Substitutions in a minibinder against a Thermoleophilaceae VOC family protein

The surface covered by the binder was mostly loop, with prolines and aliphatic side chains lying beside several aspartates and glutamates. It belonged to a VOC family protein from a Thermoleophilaceae bacterium, and the sequence used may be one domain of that protein.

Target sequence: MQIKQLDHVGVLVDDIEEARAFCEETLGLGLDREATPPELGVHALFFRCGDVTIEVFEIIDPDSTIRPLEAGQRARIDHIALAVEDLGTLVEALAGRGVRPQPTGVGASATAEPLSLAGNLNLWTDAETSDGVVYQLVEKGTG

The 64-residue starting binder met this surface mainly through two helices: VDYDEFLEIMADYLARAIRNGDRDLVARYAKAVAKIRRKHRRRGIPDSRALRKMARMLREYARR

Structure prediction before any mutation:
């Protein structure tokens, strides 16, 4: 089975420090890791929830391809991330079923090809072709 | 990368937008920088080198 595990749920927020306070103080979650990938133009915090993390992230670079929040919107569940065994093979299978990747990145560096982040390969689906949901397909590095 | 390094990379992108004459993108960077600086002021965080550099670039651009 290609899809092995729910890896994380990504929540886009307008203020990552307020979201951090809510996760830590109100929900009692522990911070697992922090990332500031320039490839995506975001600041992200991942909170532990069993074997899954809840990612809260804020768009910092306005030229990011990630769709911004609507005016007045505090947060949006943005994507579901799934750990997969062989991203290339899965992408081909999904293409055969009409699921397409969306270009992801910052400005001219945006790509619909798998994107390397911290040793993992990533691809985000175009929600219009994946039944209304953005799926981040992540192949973990060697292990 | 760490956050300060991330902001330096963002400053490079702003410089490129200015060189390219991309007025709408520069305006979006102006809003983003202002938001970061406002959030930092609320938390007592001084502006980083990158933020000061971007603010200077945006002021110079506005005078043109």
């Amino acid at each position: 089975m290609q899809i092995k595990q729910l890896d994380h749920v990504g929540v886009l927020v307008d203020d990552i420090e307020e979201a951090r306070a809510f996760c830590e103080e109100t929900l009692g979650l522990g911070l697992d890791r922090e990332a500031t990938p320039p490839e995506l133009g975001v600041h992200a915090l991942f909170f532990r929830c069993g074997d899954v993390t809840i990612e809260v992230f804020e768009i910092i670079d306005p030229d990011s391809t990630i769709r911004p929040l609507e005016a007045g919107q505090r947060a949006r569940i943005d994507h579901i991330a799934l750990a997969v065994e062989d991203l290339g093979t899965l992408v081909e299978a999904l293409a055969g079923r009409g699921v397409r990747p969306q270009p992801t990145g910052v400005g001219a560096s945006a790509t619909a090809e798998p994107l390397s982040l911290a040793g993992n390969l990533n691809l985000w689906t175009d929600a219009e072709t994946s039944d209304g949901v953005v799926y981040q397909l992540v192949e973990k590095g060697t292990g | 990368v760490d956050y300060d390094e991330f902001l330096e990379i963002m400053a490079d992108y702003l410089a490129r937008a200015i060189r390219n004459g991309d007025r709408d993108l520069v305006a979006r960077y102006a809003k983003a920088v202002a938001k970061i600086r406002r959030k930092h002021r609320r938390r007592g965080i001084p502006d980083s080198r990158a933020l000061r550099k971007m603010a200077r670039m945006l002021r110079e651009y506005a005078r043109r």

All structures and binding outcomes here were computed, and none was measured in an assay. Each variant was built on, and compared with, the best design so far, which I call the incumbent. Every substitution was in the binder.

1. The substitution p.Arg28His replaced a helix 2 arginine that lay against the target's Pro62, hydrogen-bonded to its backbone and formed a salt bridge with Asp63. Under this change, predicted affinity fell steeply, and the starting design stayed. The variant could not be placed on the target with any confidence. Histidine is shorter and mostly neutral, so it probably could not reproduce arginine's reach or charge pairing.

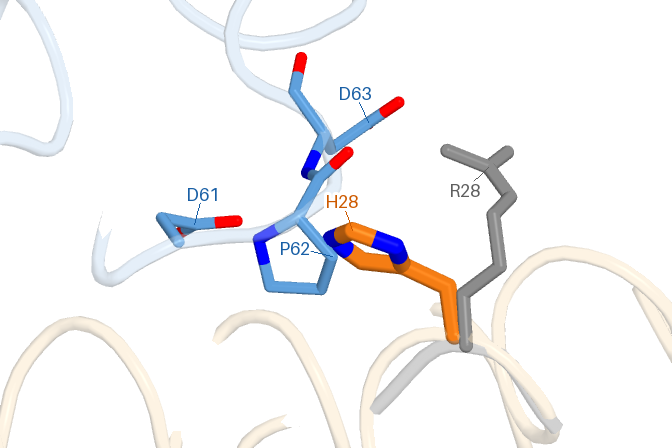
p.Arg28His overlaid on the earlier pose near target Asp61, Pro62 and Asp63, with the old side chain gray, the new one orange and target residues blue. Each close-up shows one of several predicted models, with close polar atoms joined by dashes; the description keeps to bonds found in a majority of the models.

2. In helix 1, p.Phe6Ile removed a ring that rested on the target's Thr36, Pro37, Pro38, Gly41 and Ile60. By the model's reckoning, this variant was a much weaker binder than the incumbent. Isoleucine kept Thr36, Pro38 and Ile60 but missed Pro37 and Gly41, while the binder's Tyr3 picked up Ile60. A side chain branched close to the backbone may have fitted awkwardly here.

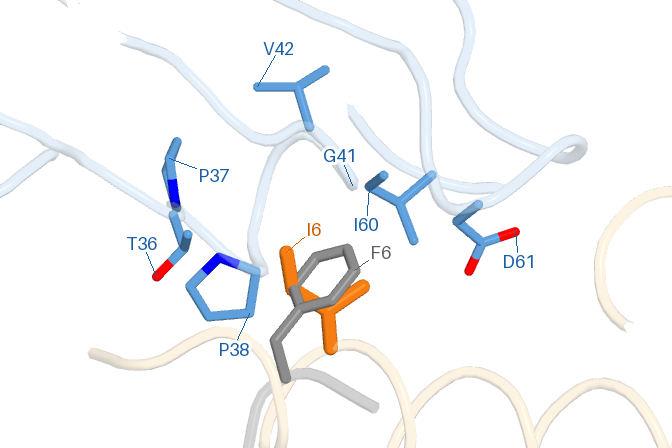
p.Phe6Ile among target Thr36, Pro37, Pro38, Gly41 and Ile60.

3. Two helix 1 substitutions came together, p.Tyr3Phe and p.Ile9Val. Tyr3 had only grazed the target's Thr36, His43 and Ile60, and Ile9 had leaned on Pro38. The variant's predicted affinity came out ahead, making it the new incumbent. Phe3 settled against Thr36 and Val9 kept Pro38. Elsewhere, the binder's Ile36 reached target Ile60 and its Tyr29 reached Asp63, while its Arg43 stopped packing on Glu17. Snugger nonpolar packing could explain the gain, but neither substitution was tested alone.

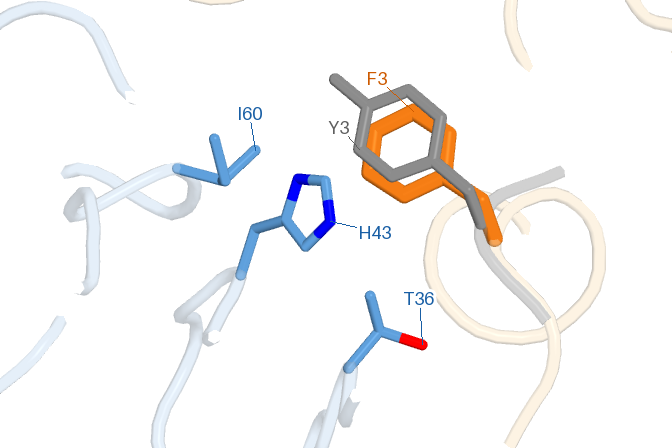
p.Tyr3Phe beside target Thr36, His43 and Ile60.

4. The substitution p.Phe6Ala cut away the ring spanning the target's Thr36 to Pro38, Gly41 and Ile60. With it, the binder was expected to bind about as before, and the incumbent stayed. Alanine touched only Thr36, but the binder's Phe3 gained target His43 and Ile60, and Arg28 regained its salt bridge to Asp63. Those gains may have offset the missing ring and other losses, including the binder's Val1 hydrogen bond to Thr36.

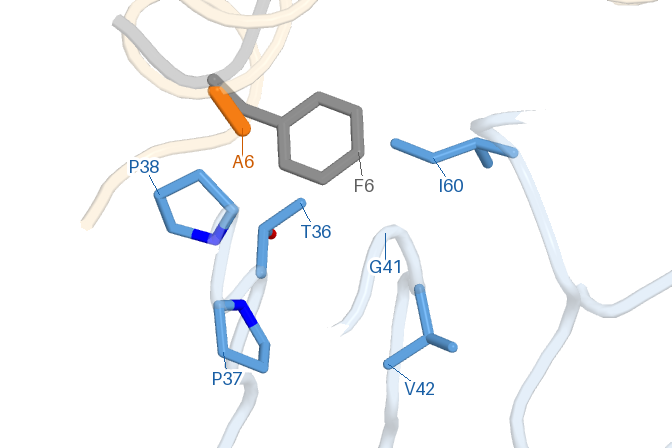
p.Phe6Ala with target Thr36, Pro38 and Ile60.

5. This variant paired p.Phe6His, at the same patch, with p.Tyr13Trp, at a helix 1 position that touched the target's Val106. Under the pair, modelled affinity went down. His6 hydrogen-bonded to the backbone of target Thr36 and met Pro38, Gly41, Val42 and Ile60, while Trp13 covered Val106 and Ser109. The binder's Phe3 moved from Thr36 to His43 and Ile60. The new contacts did not explain the decline, and either substitution could have caused it.

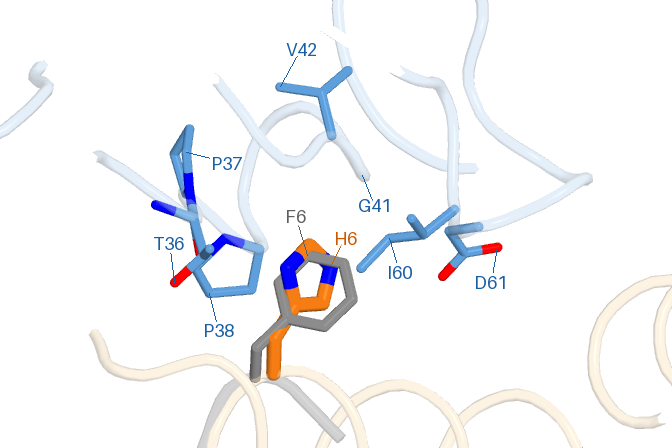
p.Phe6His near target Thr36, Pro38, Gly41, Val42 and Ile60.

6. With p.Phe6Tyr, a hydroxyl was added to the ring lying between the target's Pro38 loop and Ile60. The model judged this variant a far weaker binder than the incumbent. Tyr6 hydrogen-bonded to target Asp61 but lost Pro37. The binder's Val1 also lost its hydrogen bond to Thr36, Phe3 traded Thr36 for Ile60, and Val9 left Pro38. Accommodating the hydroxyl may have shifted helix 1, at a cost greater than the new bond repaid.

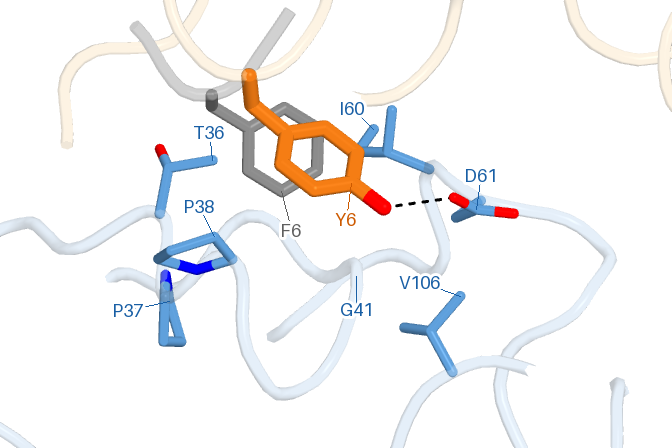
p.Phe6Tyr among target Thr36, Pro38, Ile60 and Asp61.

7. The substitutions p.Met10His and p.Tyr13Val altered helix 1 residues that touched the target's Asp61 and Val106, respectively. Set against the incumbent, computed affinity came out far behind. No reliable bound arrangement emerged. Exchanging flexible methionine for a polar ring, or shortening residue 13, might have undermined this face of the helix, but the effects could not be separated.

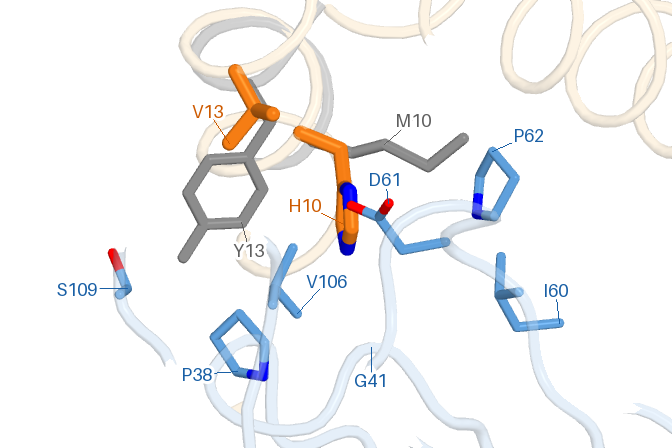
p.Met10His and p.Tyr13Val overlaid on the earlier pose near target Ile60, Asp61 and Val106.

8. The substitution p.Val9Glu put a carboxylate where valine had rested on the target's Pro38. With it, the binder was predicted to bind much less avidly. Glu9 still touched Pro38, so the contacts alone did not account for the drop. Plausibly, a negative charge was costly beside a nonpolar ring on an already acidic surface, where isoleucine and valine had both been accommodated.

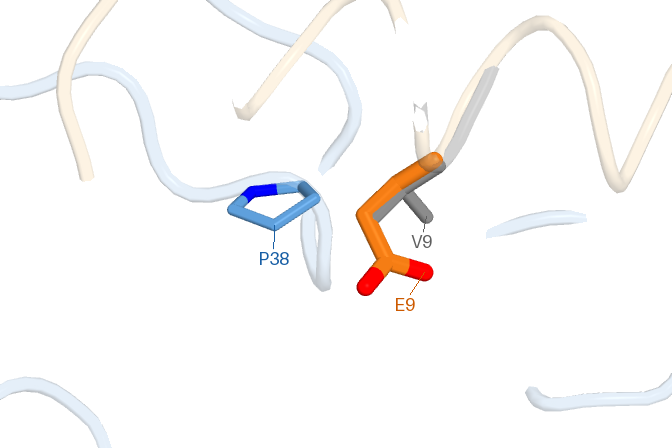
p.Val9Glu next to target Pro38.

9. In helix 2, p.Lys35Asn was combined with p.Arg43Tyr. Lys35 had hydrogen-bonded to the backbone of target Asp14 and paired with Glu58, and Arg43 had paired with Glu17. Under these substitutions, predicted affinity held roughly steady, and neither was kept. Asn35 hardly reached Glu58, but Tyr43 lay against Asp15 and Glu17 and hydrogen-bonded to Asp15. The binder's Lys39 took up the Asp14 backbone bond and Arg28 paired with Asp63, which may have compensated for the lost salt bridges.

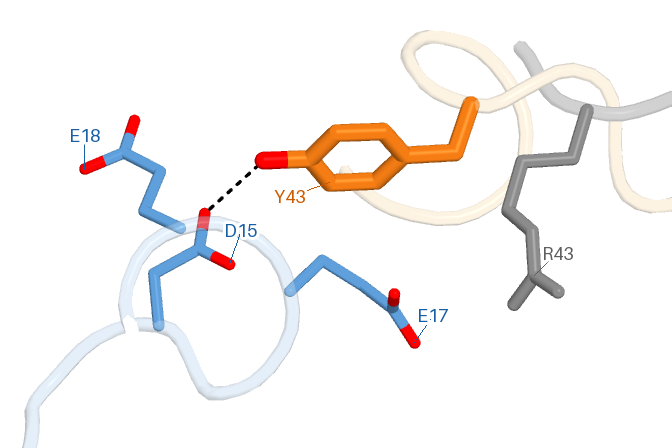
p.Arg43Tyr beside target Asp15 and Glu17.

10. The substitution p.Tyr13Arg exchanged the ring touching target Val106 for a long, positive side chain. By the model's reckoning, the variant was a stronger binder, and it became the incumbent. Arg13 kept Val106, hydrogen-bonded to the Pro38 backbone and formed a salt bridge with Asp61. The binder's Phe3 also gained Ile60, Phe6 gained Val42, and Arg28 paired with Asp63. Arginine probably suited this spot because its hydrocarbon stem could still pack while its charged tip linked two target loops.

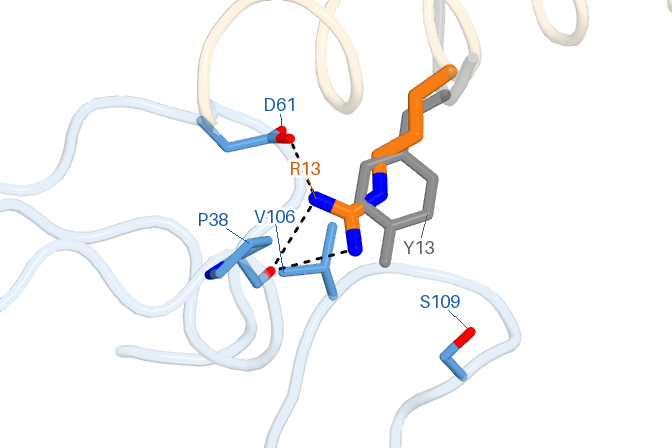
p.Tyr13Arg with target Pro38, Asp61 and Val106.

11. With p.Tyr29Phe, helix 2 lost a hydroxyl from a residue that hydrogen-bonded to the target's Asp61 and lay against Asp61 and Pro62. The variant's modelled affinity came out behind the incumbent's. Phe29 retained only Pro62. Since nothing but the hydroxyl had been removed, its bond to the aspartate was very likely worth having.

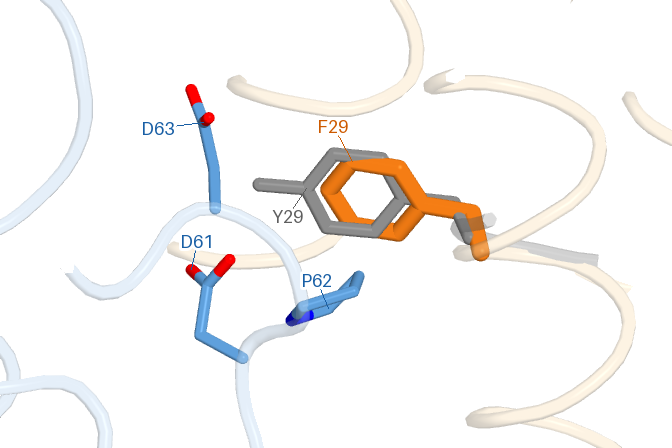
p.Tyr29Phe near target Asp61 and Pro62.

12. The pair p.Lys35Gln and p.Lys39Phe neutralized two lysines that both formed salt bridges with target Glu58, with Lys35 also bonding to the Asp14 backbone. This binder was expected to bind less avidly than the incumbent. Gln35 found no lasting partner and Phe39 rested on Glu17, while the binder's Phe6 lost Val42 and its Ile36 lost Ile60. Because Lys35 had been replaced without a net penalty in variant 9, leaving Glu58 with neither lysine seemed a likely cause, though the phenylalanine itself may have contributed.

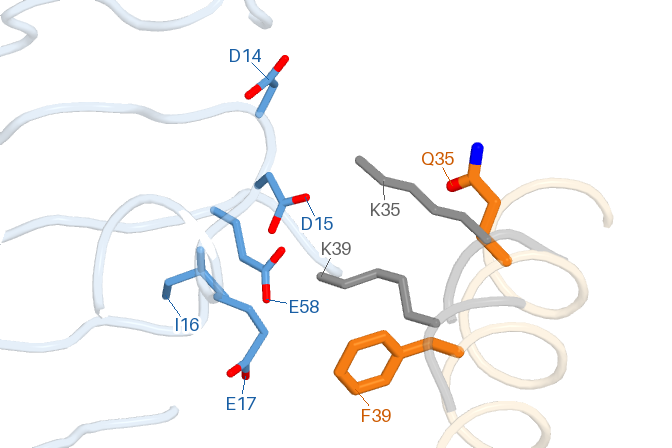
p.Lys39Phe and p.Lys35Gln facing target Asp14, Glu17 and Glu58.

13. At the N-terminus, p.Val1Asn replaced a residue that touched the target's Pro38 and bonded through its own backbone to Thr36. Under this substitution, computed affinity was essentially unchanged, so the incumbent stayed. Asn1 made no persistent contact, but the backbone of the binder's Asp2 took over the bond to Thr36. A flexible terminus could apparently supply that bond from either residue.

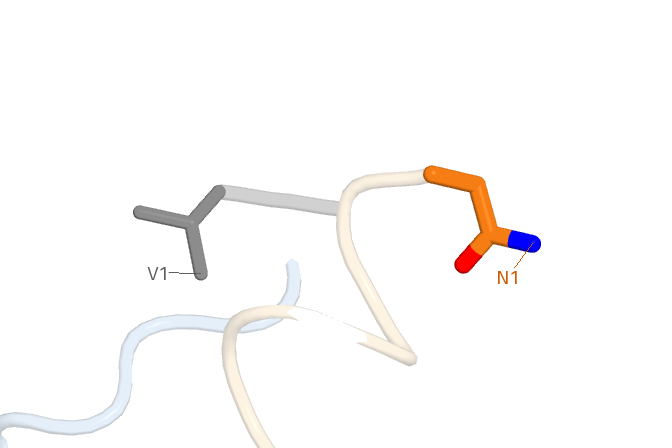
p.Val1Asn, with the old binder overlaid on the new pose and no target residue near enough to draw.

14. The substitution p.Phe6Ser removed the ring that by now covered the target's Thr36 to Pro38, Gly41, Val42 and Ile60. The model rated the variant about as good a binder as the incumbent, and it was not kept. Serine only brushed Thr36 and Ile60. The binder's Phe3 gained His43, and its Asp2 and Lys39 gained hydrogen bonds, though its Ile36 left Ile60. As with alanine, a small side chain may have let neighbouring residues adjust.

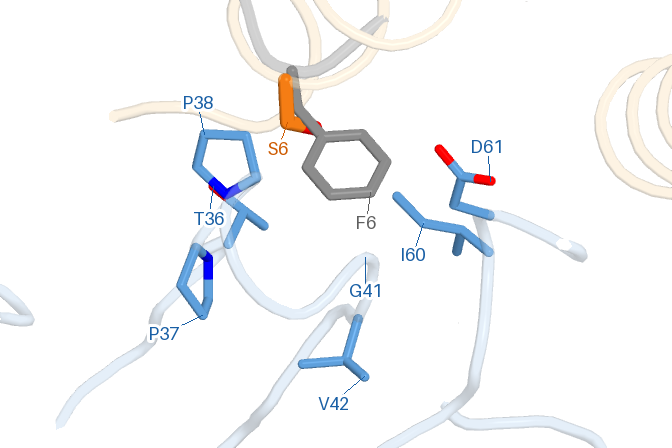
p.Phe6Ser near target Thr36 and Ile60.

15. This variant joined p.Phe6Asn, at that same patch, to p.Lys39Asp, which reversed the charge of a partner of target Glu58. Its predicted affinity came out behind the incumbent's. Asn6 touched Pro38 and hydrogen-bonded to the backbones of target Thr36 and Val42, while Asp39 sat near the like charges of Asp15 and Glu58. Repulsion was a natural suspect, but the asparagine could not be cleared.

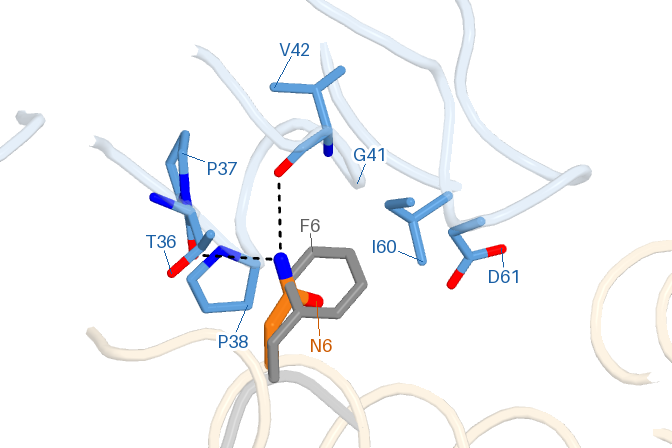
p.Phe6Asn among target Thr36, Pro38 and Val42.

16. The substitution p.Lys35Arg changed the basic residue that bonded to the target's Asp14 backbone and paired with Glu58. With it, the binder was predicted to bind much as before, and lysine was retained. Arg35 made the same interactions, suggesting that either long, positive side chain could do the job.

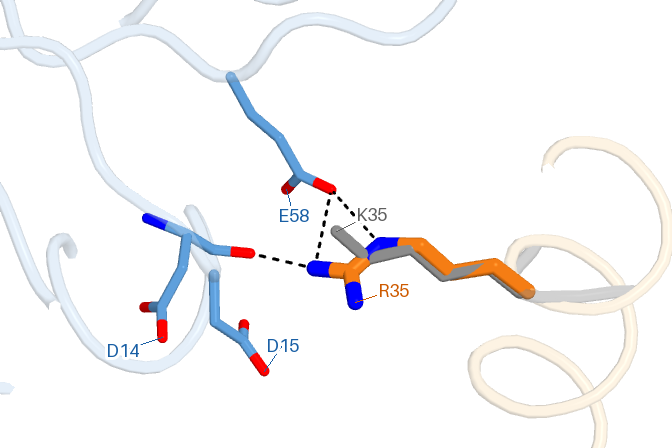
p.Lys35Arg beside target Asp14 and Glu58.

17. The substitutions p.Val1Leu and p.Arg28Trp changed the terminal residue at target Thr36 and Pro38 and the arginine at Pro62 and Asp63. Under the pair, modelled affinity dropped sharply. The model could not settle on a trustworthy complex. Losing Arg28 was the likelier cause, since histidine there had had the same effect and position 1 had accepted asparagine, although tryptophan was never tested alone.

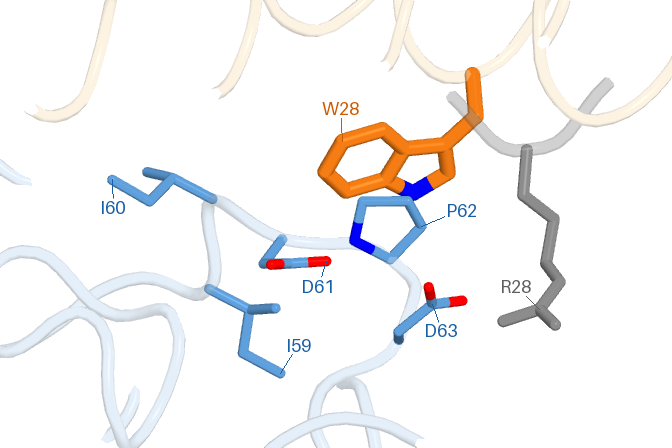
p.Arg28Trp overlaid on the earlier pose near target Asp61, Pro62 and Asp63.

The best design overall was variant 10, carrying p.Tyr3Phe, p.Ile9Val and p.Tyr13Arg. It was predicted to bind far better than the starting design, with a confidently modelled interface.

Final sequence: VDFDEFLEVMADRLARAIRNGDRDLVARYAKAVAKIRRKHRRRGIPDSRALRKMARMLREYARR

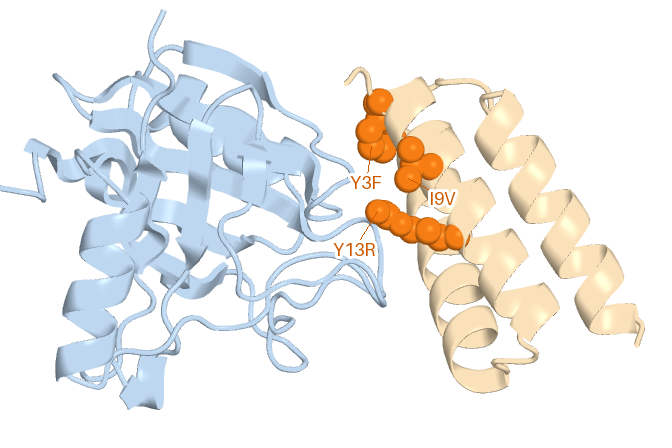
The final complex, with the target pale blue, the binder pale orange and the side chains that differ from the start as orange spheres.

Above all, the predictions favored a binder that engaged the target's Asp61, Pro62 and Asp63 loop with well-placed hydrogen bond donors. That meant arginine at binder position 13, tyrosine with its hydroxyl at 29, and arginine at 28, where both variants lacking it fared very badly. Near target Glu58, they favored keeping positive charge, with lysine at 39 and either lysine or arginine at 35. Position 1 appeared more forgiving, as did 43 in its single, paired test.

Against the target's Thr36 to Pro38 stretch and Ile60, the predictions favored nonpolar packing from the binder's Phe3 and Val9, with Met10 retained. Position 6 accepted phenylalanine, alanine or serine but not isoleucine or tyrosine, so neither size nor extent of contact was a dependable guide. The changes to avoid were an acid at 9 and probably at 39, removing both lysines facing Glu58, and adding a hydrogen bond at the expense of the surrounding packing.